Target, a bacterial TIGR01777 family protein: MYQQRYLITGGSGFIGTELIKQLLLENHDVTVLTRNEVNTAKHFAAVMDAEREDFQTKAKVKTISSLDSINPDQSFDAVINLAGQGIADKKWTNEVKQQLIDSRIDTTKALYEFLNEALIKPEVVISGSALGYYGVDATNESINENGDTDNSFSSQLCQQWEAEAQKIEALGIRTCYLRTGIVLGKGGGALAKMLPPFKMALGGPIGSGKQWMSWIHMTDIVGLIRYAIEQESIIGAINGTAPVPVTNKEFSKTLGKVLKRPAIFPMPEFVVKLLFGQMGEELLLAGQRVVPEKVTQAGYRFKYANLESALRDIV

Starting design, a 64-residue minibinder: MEEVIDYLANMDDEDGLRILAMIYLMIVGFYGDDDDDDEDFEEGLEIFRKLLRAFIRYYRRRNR

The site is mostly hydrophobic. Binder helix 1 lies against target P268, F270, V271 and L274. Helix 2 crosses a broad surface that includes target P197, M200, F265, M267, L275 and F276, while helix 3 brings acidic side chains to K91 in a target loop. Every structure and outcome here reflects a computational view of the interface, not a laboratory measurement. Each mutant is made from the running best and compared with it.

Q: Is R18E predicted to harm or help the complex?

A: Harm it, so R18 stays. In binder helix 2, arginine and glutamate both rest against target L202 and F265. The contacts do not explain the loss, though the reversed charge or shorter side chain may contribute.

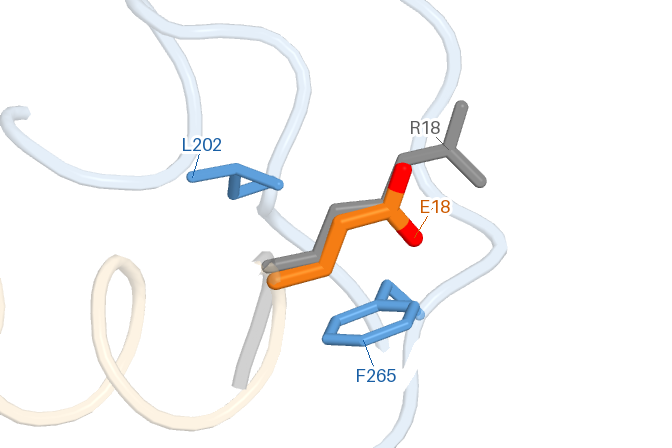
R18E beside target L202 and F265, with the old side chain gray, the new one orange and target residues blue. Throughout, dashed lines are the polar contacts of just the one model drawn; only those that persist from model to model count as bonds in the text.

Q: After D40I, is the binder expected to attach better than before?

A: No, it is expected to attach far less well, and D40 stays. This helix 3 aspartate lies against target K91 and hydrogen-bonds to its backbone. An isoleucine side chain cannot make that bond, which suggests a lost polar anchor, but the mutant cannot be placed reliably enough to tell.

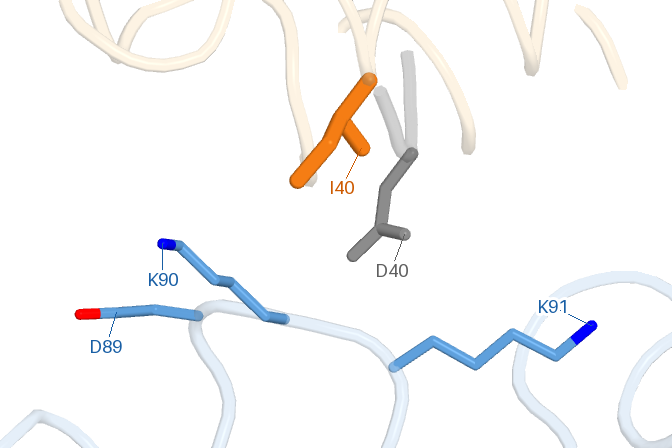
D40I near target D89, K90 and K91.

Q: Is predicted binding preserved in the M26Y mutant?

A: Preserved and improved, making this the running best. In helix 2, methionine touches target P197, M267 and F276. Tyrosine keeps P197 and M267 but gives up F276, while binder I19 gains contact with target F265. The rigid ring may fit better against the proline and methionine, both common partners for aromatic groups.

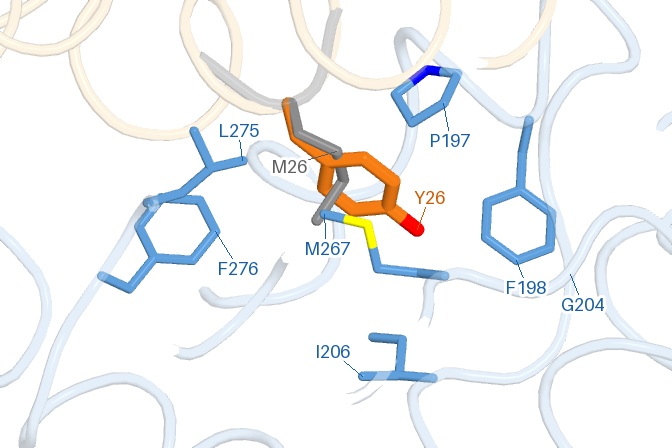
M26Y among target P197, I206, M267 and F276.

Q: Does M22Y help or hurt the modelled complex?

A: It hurts greatly, and M22 stays. In the running best, this helix 2 methionine nestles against target F265 and M267. The mutant has no dependable placement, so it is only an inference that a broad, stiff ring cannot fit where the flexible chain does.

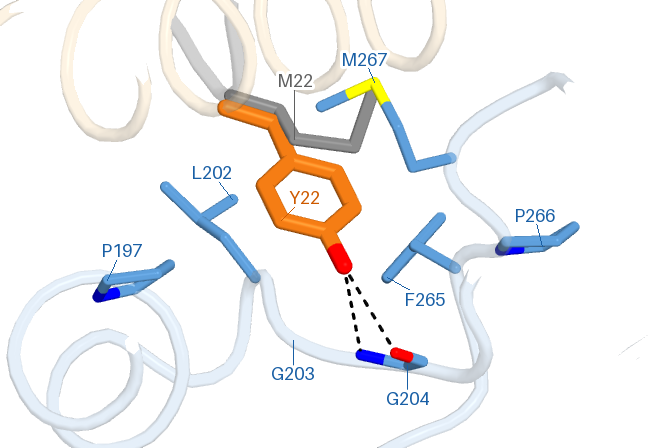
M22Y near target P197, L202, F265 and M267.

Q: Does G44N strengthen the predicted attachment?

A: No, it is about as before, and the mutation is not kept. G44 in helix 3 has no stable contact with the target. Asparagine hydrogen-bonds to target K91 and to the backbone of L275, which it also leans against. Those bonds may only repay the cost of taking polar groups out of water.

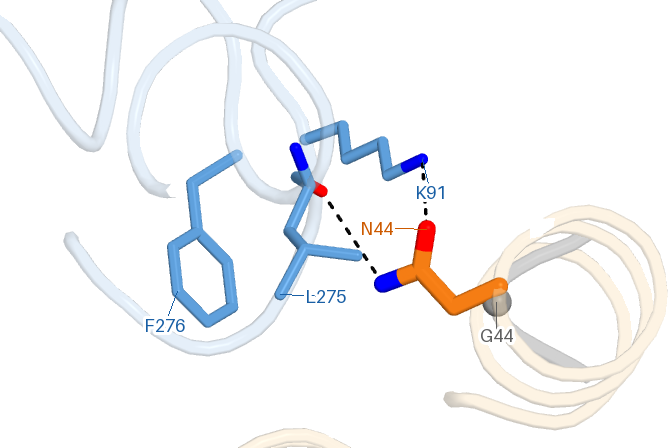
G44N with target K91, L275 and F276.

Q: Does predicted binding hold up in the L25V mutant?

A: No, it is reduced, so L25 stays. Both side chains reach from helix 2 to target P196, P197 and M200, and in the mutant binder Y31 even gains contact with target K91 and a hydrogen bond to the L275 backbone. Shorter, beta-branched valine may cover the same patch less snugly, or suit the helix less well.

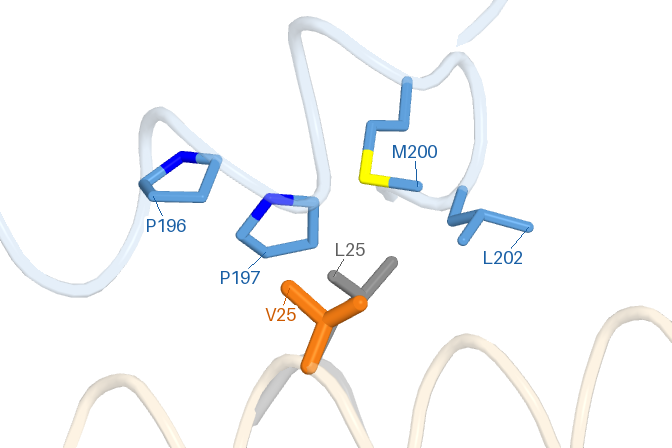
L25V beside target P196, P197 and M200.

Q: Is E3R + G29A + Y31F harmful or helpful to the computed complex?

A: Helpful, and all three mutations join the running best. In helix 1, R3 touches target F270 as E3 does. In helix 2, G29 only grazes target K193 and P196, whereas A29 sits against K193. Y31 contacts target F276, and F31 adds K90, K91 and M279. Binder M22 loses its contact with target F265.

Alanine may steady the helix, and removing the tyrosine hydroxyl may let the ring settle against the hydrocarbon stems of the lysines. Because the mutations arrive together, none can be given the credit.

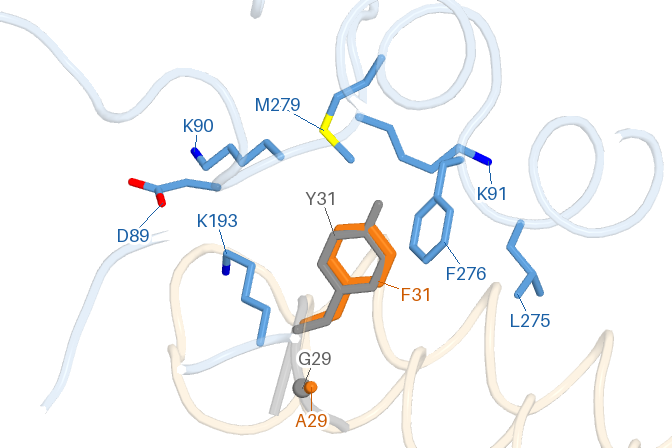
G29A + Y31F with target K90, K91, K193, F276 and M279.

Q: On this updated running best, is M22Y expected to make the binder attach better?

A: No, predicted attachment is again far weaker, and M22 stays. Methionine here touches target M267. Tyrosine also reaches P197, G203 and F265 and hydrogen-bonds to the G204 backbone. However, binder Y26, a helical turn away, trades target M267 for I206. The two rings may compete for space, at a cost the added contacts do not cover.

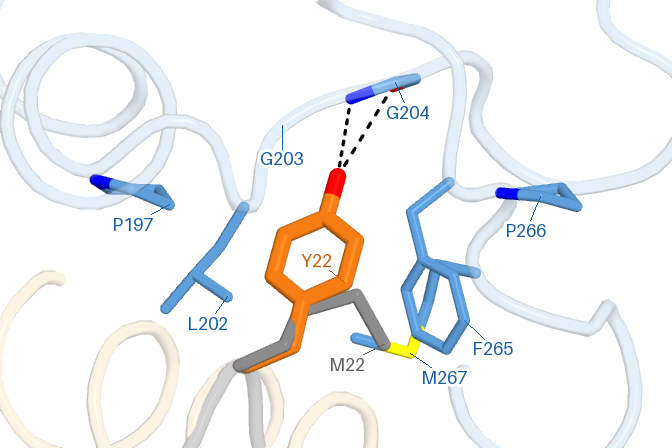
M22Y among target P197, G203, G204, F265 and M267.

Q: Is modelled binding preserved with Y26M?

A: No, it is reduced, and Y26 stays. Methionine keeps target M267 and regains F276, but loses P197. This reversal agrees with the earlier M26Y result, suggesting that the ring suits this part of helix 2 in both backgrounds.

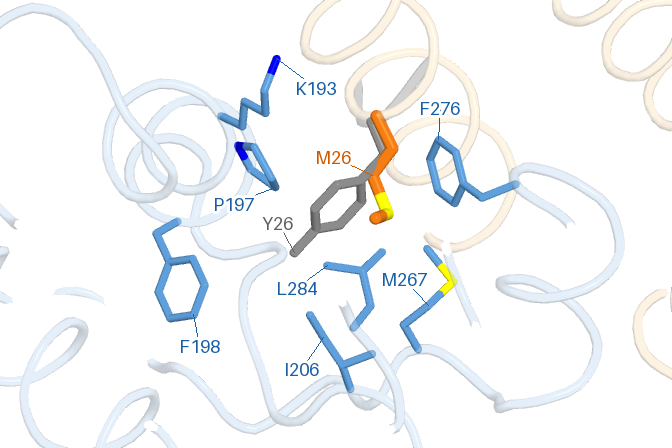
Y26M near target P197, M267 and F276.

Q: Is I27W predicted to help or harm the complex?

A: Harm it severely, so I27 stays. The helix 2 isoleucine meets target L275, while the tryptophan mutant yields no trustworthy bound arrangement. Both side chains are hydrophobic, so the bulk and shape of the indole are the likelier problem.

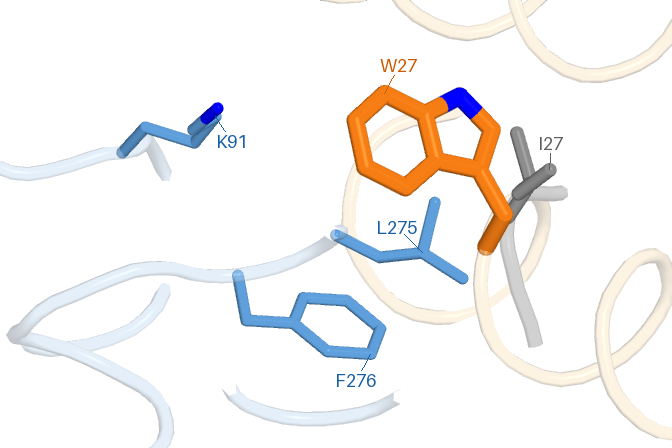
I27W with target K91, L275 and F276.

Q: After D37G, does the modelled binder attach more firmly?

A: No, about as before, and the running best is unchanged. D37 sits in a binder loop and only brushes target K90, and glycine makes no lasting contact. This side chain appears to contribute little to the interface.

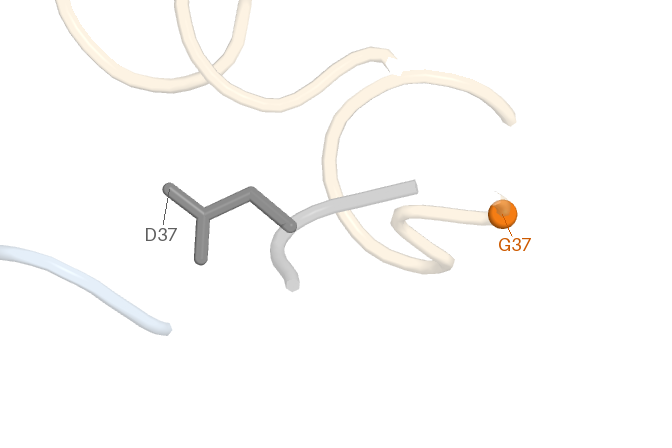
D37G, with the old binder laid onto the new pose and no target residue close enough to draw.

Q: Does the F30L mutant retain its predicted binding?

A: No, it is sharply reduced, and F30 stays. From helix 2, phenylalanine spans target K193, F276, M279 and L284. Leucine holds K193 and F276 but loses M279 and L284, and a new contact between binder I47 and target L275 does not compensate. The pocket seems to need the reach of the ring.

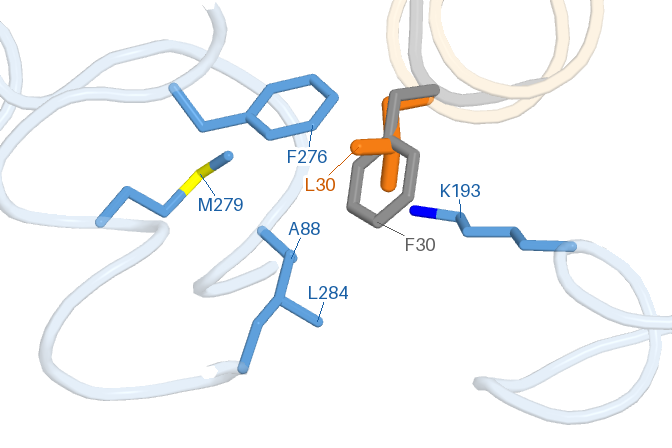
F30L among target K193, F276, M279 and L284.

Q: Is R18F helpful or harmful in the prediction?

A: Very harmful, so R18 stays. Phenylalanine touches target L202 and F265 just as arginine does. Elsewhere, binder I47 gains target L275 and binder M1 loses target L274, which hardly explains so large a drop. Since glutamate also fares worse, arginine's long, flexible stem and positive tip may both matter.

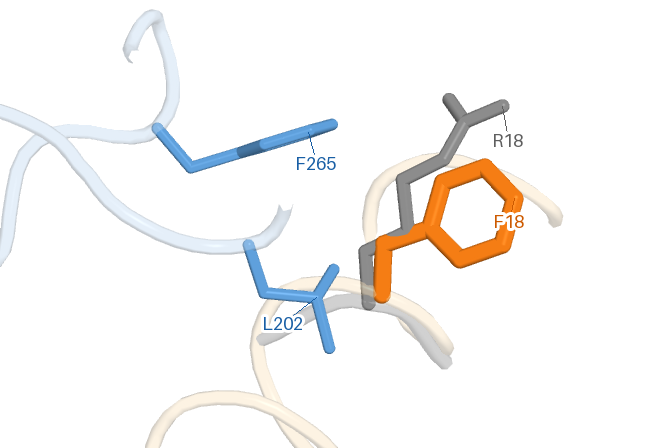
R18F beside target L202 and F265.

Q: With I19F, is the binder predicted to attach better?

A: Yes, and this mutant becomes the running best. Isoleucine in helix 2 touches target F265, and phenylalanine keeps that contact while extending to V271. Binder M22 also regains target F265, and binder I47 gains target L275. The larger ring plausibly fills spare hydrophobic space.

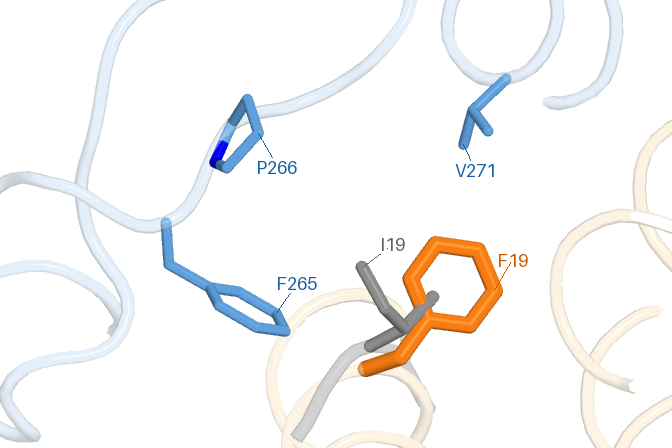
I19F with target F265, P266 and V271.

Q: Is computed binding preserved in the V4A mutant?

A: Yes, essentially preserved, though the mutation is not carried forward. Valine in helix 1 contacts target F270, V271 and L274, while alanine merely skims F270 and L274. The lost packing apparently matters little.

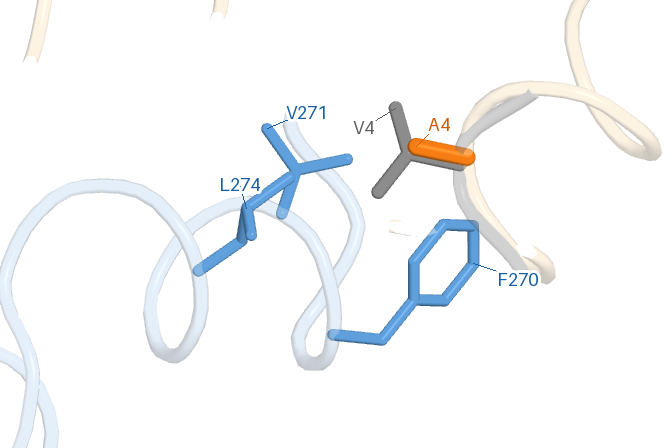
V4A near target F270, V271 and L274.

The overall best carries E3R + I19F + M26Y + G29A + Y31F. It is predicted to bind far better than the starting design, and its interface is modelled with confidence.

Final design: MERVIDYLANMDDEDGLRFLAMIYLYIVAFFGDDDDDDEDFEEGLEIFRKLLRAFIRYYRRRNR

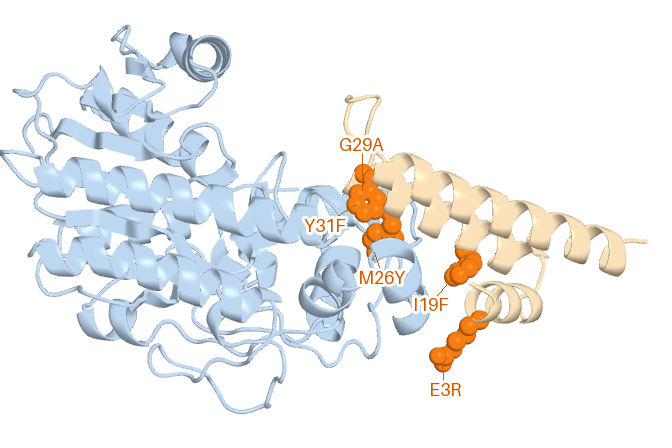
The whole final complex, with the target pale blue, the binder pale orange and side chains that differ from the start as orange spheres.

For this target, the predictions favor a closely fitted, largely hydrophobic face on binder helix 2. Aromatic rings suit position 19 against target F265 and V271, position 26 against P197 and M267, and position 30 in the pocket lined by F276, M279 and L284. Around them, the favored binder residues are arginine at 18, flexible methionine at 22, leucine at 25 and isoleucine at 27. Binder R3, A29 and F31 are supported only as a set.

On helix 3, the predictions favor keeping D40, with its hydrogen bond to the backbone of target K91. Binder E43 forms a salt bridge with the same lysine, though its contribution is untested. The mutations tried at binder positions 4, 37 and 44 make little difference.

The predictions argue against tyrosine at binder position 22, tryptophan at 27, smaller side chains at 25 and 30, glutamate or phenylalanine at 18, and isoleucine at 40. They favor a side chain whose size and chemistry match its own patch of the target over one that simply adds bulk or contacts.